# Mutating an antibody Fv against a Takahashivirus HTH protein

The target, all or part of an HTH cro/C1-type domain-containing protein from Takahashivirus: MEHSFCPECYEMRDFNEVFKSDTFNFYGQEIEITSRFLECTICGEEITDPKRIDENFIKAYTKYRNENNLLHSEEIKNIREKKNLSQEEFAEILGCSKRTIQRIETGALQTKEQDKKIRELV

The starting Fv: VH: QVQLVQSGAEVKKPGSSVKVSCKASGGTFSKYEISWVRQAPGQGLEWMGGILLIFDSTNYAQKFQGRVTITADESTSTAYMELSSLRSEDTAVYYCARVIYPLQNVPNDVVWGQGTMVTVSS VL: QSVLTQPPSVSGAPGQRVTISCTGGNSKIFSGNYVHWYQQLPGAAPKLLIYGGSNRASGVPDRFSGSQSGTSASLAITGLQADDEADYYCQSGDDSTDTQFFGGGTQLTVL

In silico complex, binder last:
């Protein structure tokens, strides 16, 4: 049971954990997961857990990576560091921005083409 | 549950600077990516730039490069946008937004501040 | 002049279908990049409707849909309602510089 601000009640309330089927579309592929939400015990308003706002996306990212044999974010970061590449240099190799590399290293999905390029550095 | 509350309206003279604040509540501020978008009266939306807090990494639209500075203060959970050398055409509502990018440059979840009106007149 | 081109206005009667286009001209920014759509009701902050070309944001009814080919995108609204009267913006970016661009906006009038 979590204590958080309820936007519907406009007050601090207690929330129960609830689990629901959720579907994401990543690069044209549907990914179905069980998402976690918090439900207000007074009015039933559903929110994402403010302390874990990325949790459902991370779960979906992991499933997509596993289904497509893609490198996980930590592996990508490790490859870059072992090659002594800055995020800027890595971005140039992949044909994207430094910010895109930063997002990928913190969980965002690389494309299959980017994944191939990263693996070729190994 | 994530809320962004911006500072109040401002009236400025040409040539001066304005610093708009954006205070976040809920979630873990250090994980936020914050964008700044403005809208002149009767006009469209215009992206100004953003900051990815975990890397303290900023990027700016070419139009504003050299005049805009985006910063954040983790201790107060507040992001700032400062625009210098103000002109009458800088009169606009300025929005902050917390954005999640599950796919590079693809926003999936956007929470907007209420907007801050900045009027530049002599 | 916006990098992304939208019609300035569209209109439709209640219950009808309208579409709003978004094109990048010959810009490489649009090619290979997804397009996103925002709704802005009068006096309000924008709200994300469609992301990644065709995904609906949370709470968005299925009568809103997005489609995208390599050089253009379209937002479709079916079963048009009076509450749909708003401004609609497309957005896309440049992956190589991580910059964002909005279209000029389209004012939807429900007649």
């Amino acid at each position: 049971m979590e204590h958080s601000f309820c936007p519907e009640c406009y007050e601090m309330r207690d929330f129960n954990e609830v689990f629901k089927s959720d579907t994401f579309n990543f690069y044209g592929q549907e990914i179905e997961i069980t998402s976690r939400f918090l439900e207000c015990t007074i009015c039933g308003e559903e929110i994402t857990d403010p302390k874990r706002i990325d949790e459902n996306f991370i779960k979906a990212y992991t499933k997509y990576r596993n289904e497509n044999n893609l490198l996980h974010s930590e592996e990508i970061k490790n490859i870059r560091e072992k090659k002594n590449l800055s995020q800027e240099e890595f971005a140039e190799i992949l044909g994207c921005s430094k910010r895109t590399i930063q997002r990928i290293e913190t969980g965002a999905l690389q494309t299959k083409e980017q994944d191939k390029k990263i693996r070729e550095l190994v | 549950q994530v809320q962004l509350v911006q500072s109040g309206a401002e009236v400025k003279k040409p040539g001066s600077s304005v610093k708009v604040s954006c205070k976040a509540s809920g979630g873990t501020f250090s994980k936020y990516e914050i964008s700044w978008v403005r809208q002149a009266p009767g006009q469209g939306l215009e992206w100004m730039g953003g900051i990815l807090l975990i890397f303290d990494s900023t990027n700016y639209a070419q139009k504003f490069q050299g005049r805009v500075t985006i910063t954040a203060d983790e201790s107060t959970s507040t992001a700032y946008m400062e625009l210098s050398s103000l002109r009458s055409e800088d009169t606009a509502v300025y929005y902050c937004a917390r954005v999640i990018y599950p796919l590079q440059n693809v926003p999936n979840d956007v929470v907007w501040g209420q907007g801050t009106m900045v009027t530049v007149s002599s | 002049q916006s990098v992304l081109t939208q019609p300035p206005s569209v209109s439709g009667a209640p219950g009808q279908r309208v579409t709003i286009s978004c094109t990048g001209g010959n810009s490489k920014i649009f090619s290979g990049n997804y397009v996103h759509w925002y709704q802005q009701l009068p006096g309000a902050a924008p709200k994300l409707l469609i992301y990644g070309g065709s995904n609906r944001a949370s709470g968005v009814p299925d009568r809103f849909s997005g489609s995208q080919s390599g050089t253009s995108a379209s937002l479709a609204i079916t079963g048009l309602q009076a509450d749909d009267e708003a401004d609609y913006y497309c957005q896309s970016g440049d992956d190589s510089t991580d910059t964002q661009f909005f279209g000029g906006g389209t004012q939807l009038t429900v007649l």

The site combined a basic helical stretch (R99, Q102, R103, T106), a largely hydrophobic surface (I53, F57, Y61, L109) and the segment N25 to Y27. Binder residues are labelled VH or VL and numbered sequentially along each chain; unlabelled residues are the target's.

All structures and effects of mutations were inferred from computer predictions, not measured. Each step was compared with the template, the best design up to that point.

## The CDR-H3 tip and the rim

The first step was VH L103F, at a CDR-H3 leucine that lay against F26, Y27 and L109. The change was predicted to be affinity-neutral, and the template stayed. Phenylalanine kept the same partners, suggesting room for either hydrophobic side chain.

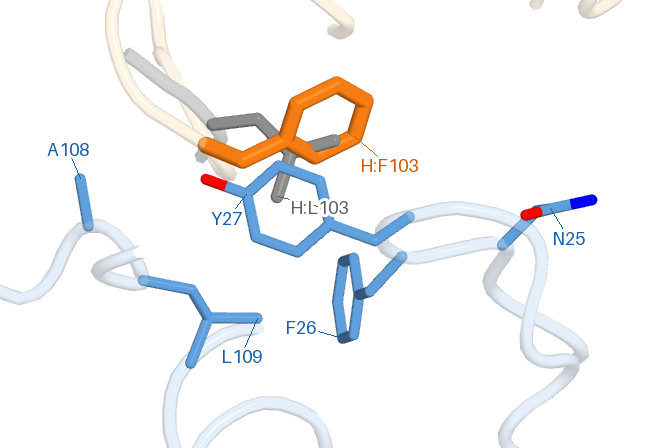
VH L103F beside F26, Y27 and L109, with the old side chain gray, the new one orange and target residues blue. Throughout, dashed lines are the polar contacts of just the one model drawn; the text goes by what most predictions agree on, which may be fewer bonds.

VL Y34W replaced a CDR-L1 tyrosine with no consistent target contact. On this prediction, binding would be no different. Tryptophan found no steady partner either, so the larger ring apparently added nothing.

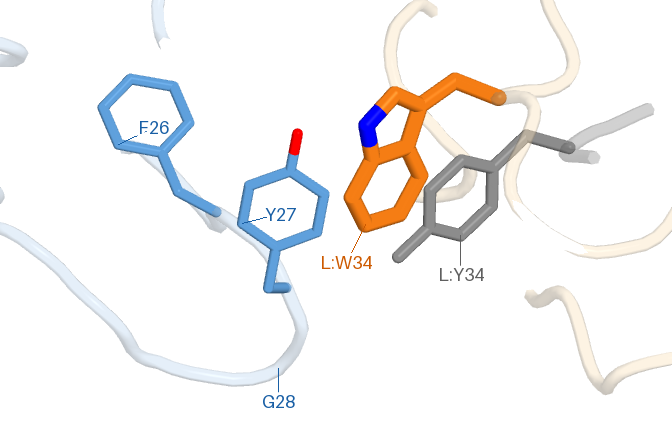
VL Y34W with target F26, Y27 and G28.

Next came VH Q104D with VL N55M. The glutamine had hydrogen-bonded to Y27, Q114 and the L109 backbone and touched T100 and I104, while the CDR-L2 asparagine rested on N25. The pair seemed to hurt predicted binding and was dropped. No reliable pose emerged. A partly buried aspartate could be costly, but neither mutation was tested alone.

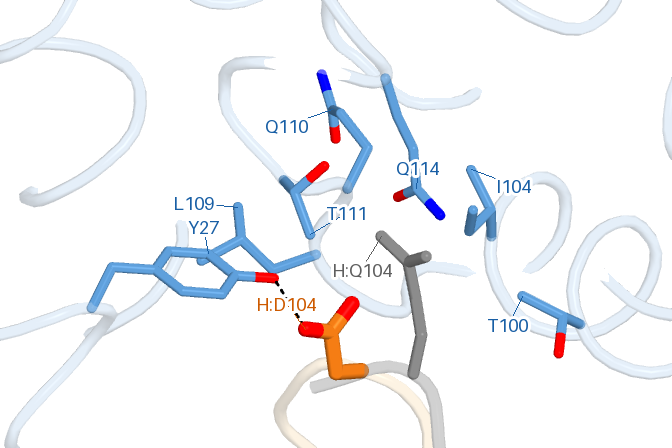
VH Q104D among target Y27, T100, L109 and Q114.

VH G27M changed a CDR-H1 glycine whose backbone hydrogen-bonded to that of P50. Computed binding was essentially unaltered, so glycine stayed. Methionine made no lasting contact, implying that the lost bond mattered little.

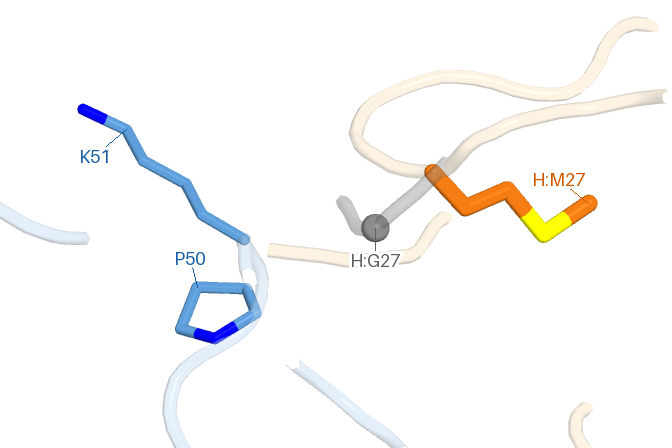
VH G27M near target P50 and K51.

## CDR-H2 and the body of CDR-H3

VH S57R replaced a CDR-H2 serine that hydrogen-bonded to Q102 and made a backbone hydrogen bond with R99. Basically, it pushed predicted binding downward. The complex could not be modelled with confidence; a long cation probably fitted poorly beside K98 and R99.

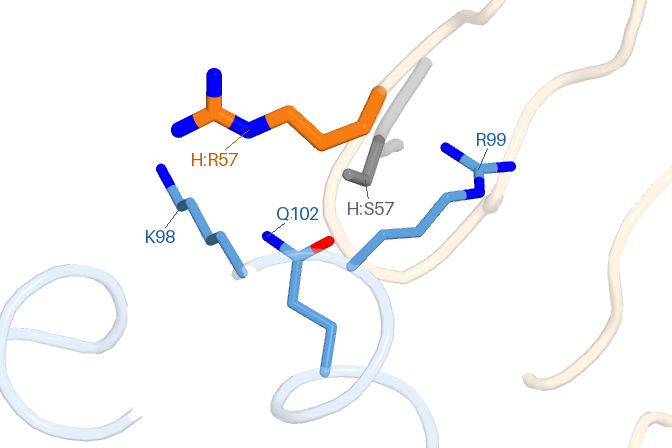
VH S57R with target K98, R99 and Q102.

VH S57W put a large, uncharged ring in place of the same serine. Binding was expected to decrease relative to the template, again without a dependable pose. Taken together, the two results pointed to bulk or the loss of the hydroxyl, rather than charge alone, and serine was retained.

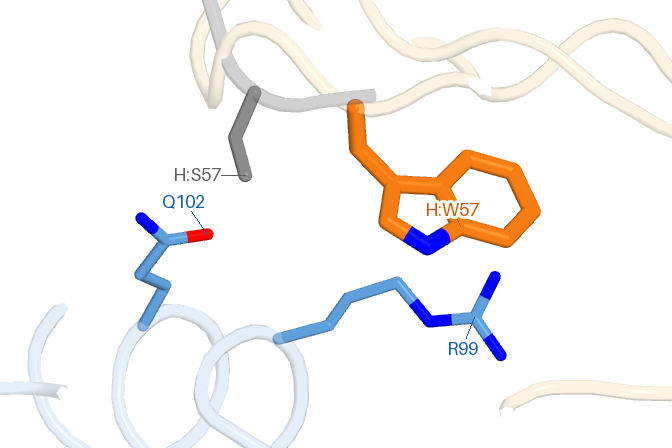
VH S57W beside target R99 and Q102.

One step combined VH G26R, VH N59D and VH L103R. The glycine had grazed P50, the asparagine had grazed R99, and the leucine had sat against F26, Y27 and L109. This set was predicted to reduce affinity and was discarded. Its pose was uncertain. Arginine in a hydrophobic patch was a plausible cause, though the other mutations could have contributed.

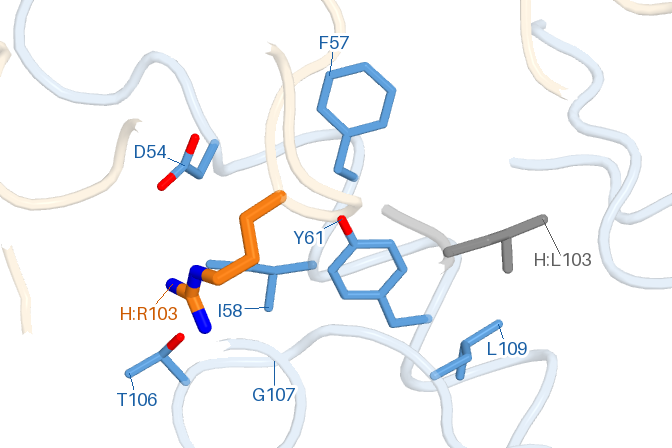
VH L103R, laid onto the template's pose, with target F57, Y61 and L109.

VH I100V and VH Y101L changed adjacent CDR-H3 residues that had contacted F57 and R103, respectively. On this prediction, binding would be stronger, and the pair entered the template. Valine now met I53, while leucine only brushed T106. VH L103 traded Y27 for Y61, VH P102 lost Y61 and its backbone bond to L109, and VH L52 and VH N59 gained contacts with R103 and R99, respectively. The smaller side chains may have let the loop reseat, but their contributions could not be separated.

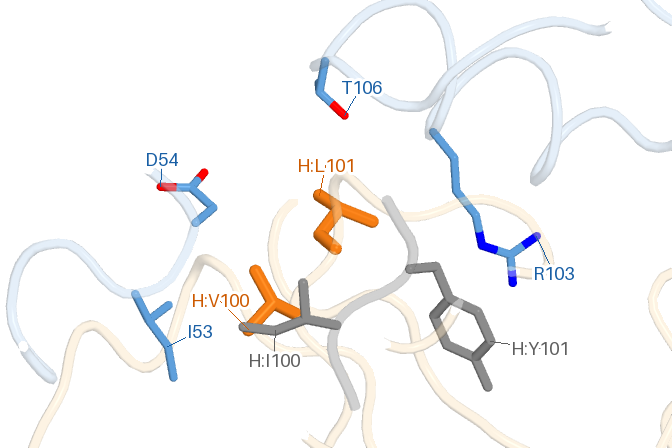
VH I100V and VH Y101L, with the old binder laid onto the new pose, near target I53, D54, R103 and T106.

## Around R99 and R103

VL D98N removed the charge from a CDR-L3 aspartate that lay against R99 and formed salt bridges with R99 and R103. It seemed to hurt predicted binding badly, leaving no credible pose. Since asparagine is nearly the same size, the missing charge was the likely cause.

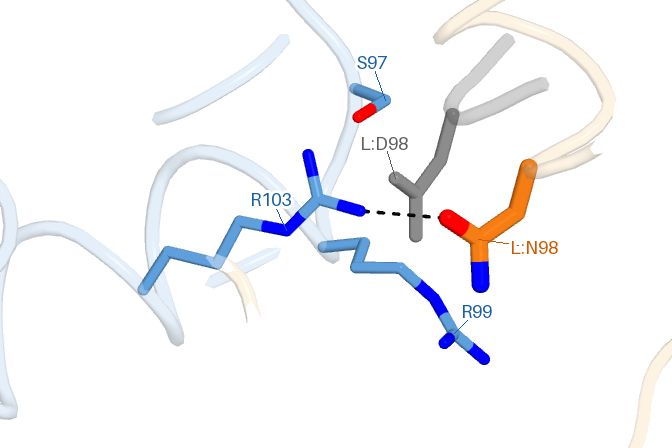
VL D98N with target S97, R99 and R103.

VL D98E kept the charge of that salt-bridging aspartate and added a methylene. Computed binding was far weaker, with the pose again unresolved. The position apparently needed both a carboxylate and a short reach, so aspartate stayed.

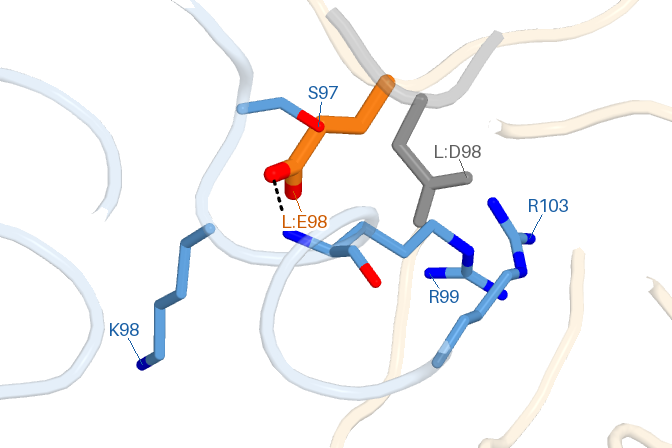
VL D98E near target S97, K98, R99 and R103.

VH L52Q was paired with VH S57T. The CDR-H2 leucine had leaned on R99 and R103, and the serine had bonded to R99 and Q102. Together they pushed predicted binding sharply downward and were not kept. No trustworthy pose was found. Glutamine may have spoiled packing against the arginines' aliphatic stems, or threonine's methyl may have crowded the serine's spot.

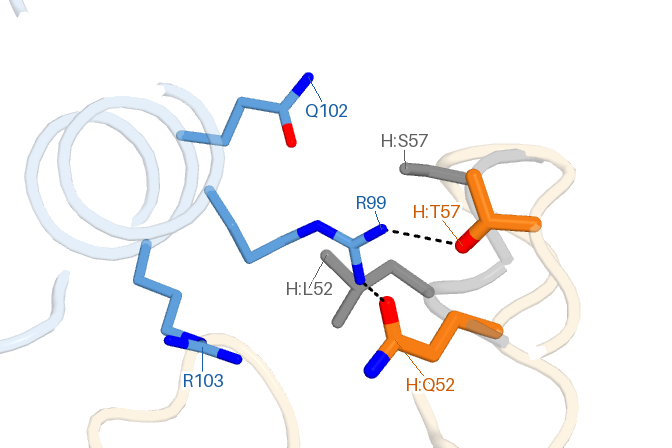
VH L52Q and VH S57T facing target R99, Q102 and R103.

## CDR-H3 and its neighbouring loops

VH N108P replaced a CDR-H3 asparagine that rested on F57. Binding was expected to increase, and proline joined the template. It kept the F57 contact, while VH Q104 exchanged T100 for T111 and bonded to the L109 backbone. A nonpolar ring suits an aromatic neighbour, and proline may also have stiffened the loop in a useful shape.

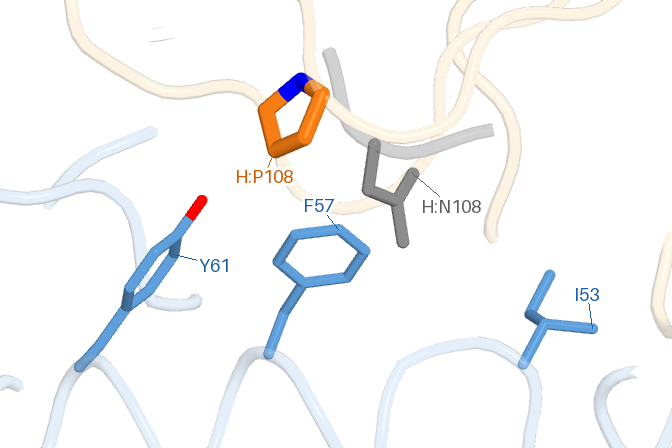
VH N108P with target I53, F57 and Y61.

VH G27A, VH L103Y and VL G32M came together. The VH glycine had skimmed P50, the leucine had contacted Y61 and L109, and the CDR-L1 glycine had made a backbone hydrogen bond with Y27. The trio was predicted to reduce affinity greatly and was dropped. No pose was convincing. Earlier tolerance of VH G27M and VH L103F cast suspicion on the tyrosine hydroxyl or the new VL side chain, without proving either responsible.

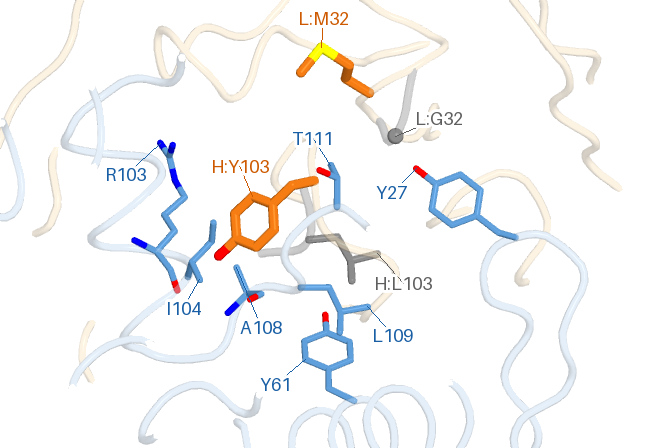
VH L103Y and VL G32M, laid onto the template's pose, with target Y27, Y61 and L109.

VH V106I enlarged a CDR-H3 valine that had no steady target contact. On this prediction, binding would be stronger, so it was carried forward. Isoleucine reached R103, perhaps because the extra carbon closed a small gap, and VH Q1 picked up I47.

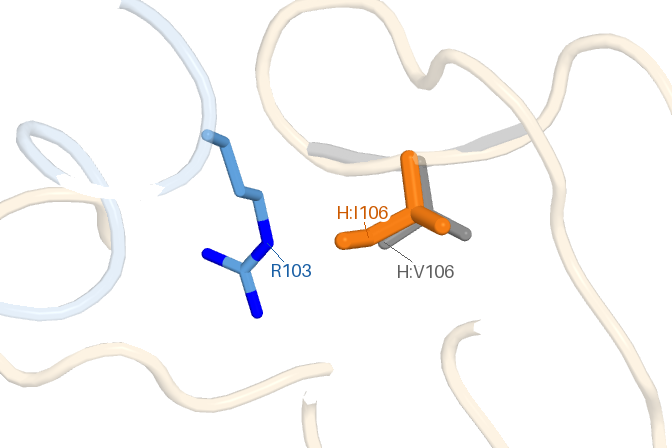
VH V106I beside target R103.

The next step combined VH Y32L, VH L103F and VH Q104G. The CDR-H1 tyrosine had touched I53, the leucine F26, Y61 and L109, and the glutamine T111. The set seemed to help predicted binding and became the template. VH L32 hardly reached I53, but VH F103 added Y27 and a backbone bond with Y61, and VH G104 made a backbone bond with Y27. VH V100 gained F57 and VH L101 gained D54 and R103, though a salt bridge from VH K31 to D54 was among the losses. VH L103F alone had been neutral on the starting design, so any benefit from it probably depended on context, perhaps the freedom glycine gave the loop.

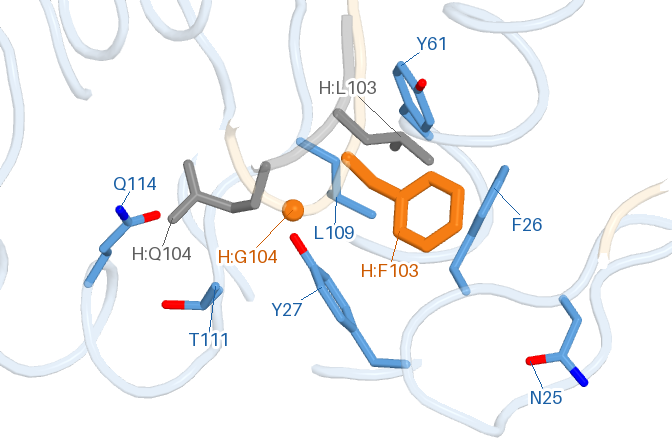
VH L103F and VH Q104G among target F26, Y27, Y61 and L109.

## The base of CDR-H2

VH G50L added a side chain where glycine had only just reached R99. Computed binding was much weaker, and glycine stayed. Leucine merely brushed R99 and R103, while the pose shifted. VH L52 and VH S57 made new R99 contacts, but VH E33 lost its salt bridge to R99, VH S57 its backbone bond to R99, and VH V100 its contact with F57. The added bulk probably displaced the arginine from its partners.

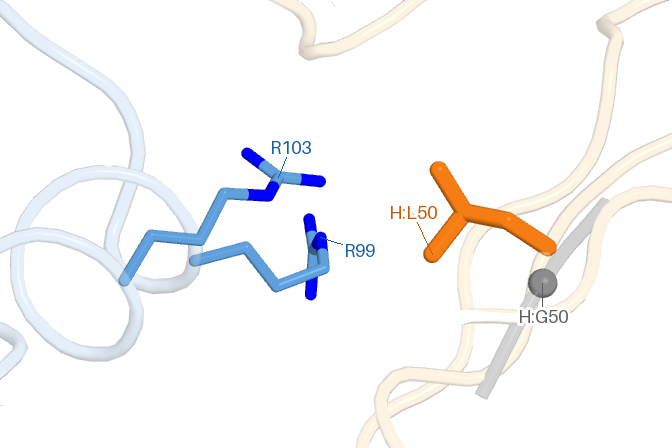
VH G50L next to target R99 and R103.

## The whole interface

The best design carried VH Y32L, I100V, Y101L, L103F, Q104G, V106I and N108P, with VL unchanged. Its predicted binding was far better than the start's, with a confidently modelled interface.

Its sequence: VH: QVQLVQSGAEVKKPGSSVKVSCKASGGTFSKLEISWVRQAPGQGLEWMGGILLIFDSTNYAQKFQGRVTITADESTSTAYMELSSLRSEDTAVYYCARVVLPFGNIPPDVVWGQGTMVTVSS VL: QSVLTQPPSVSGAPGQRVTISCTGGNSKIFSGNYVHWYQQLPGAAPKLLIYGGSNRASGVPDRFSGSQSGTSASLAITGLQADDEADYYCQSGDDSTDTQFFGGGTQLTVL

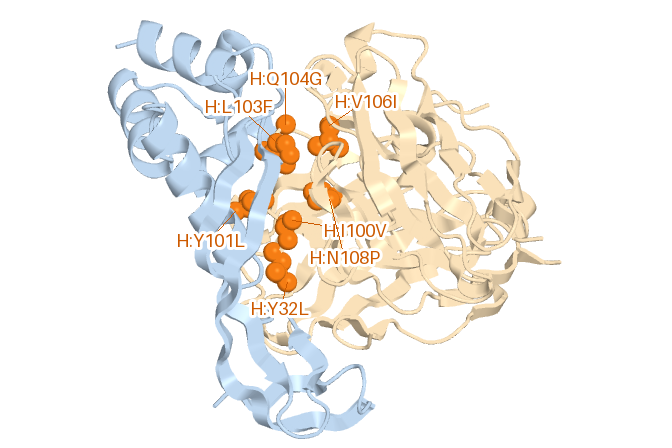
The final complex, with the target pale blue, the binder pale orange and side chains that differ from the start as orange spheres.

At the basic helix, the predictions favored acidic partners: VH E33 for R99 and R103, and specifically aspartate at VL 98 for R99. They also favored keeping glycine at VH 50 and serine at VH 57, with hydrophobic VH L52, I54 and F55 covering Q102 and T106.

In CDR-H3, they favored compact nonpolar residues at VH 100, 101, 106 and 108, although the isoleucine's R103 contact did not persist in the final model. VH V100 lay on F57, and VH L101 spanned D54, I58, R103 and A108. Phenylalanine at VH 103, alongside glycine at VH 104, suited the patch formed by F26, Y27, Y61 and L109.

The clearest things to avoid were bulk at VH 50 or VH 57 and changing the charge or length of VL D98. New charges at VH 103 or VH 104 were suspect, but only tested in combinations. Enlarging VH G27 or VL Y34 brought no predicted gain.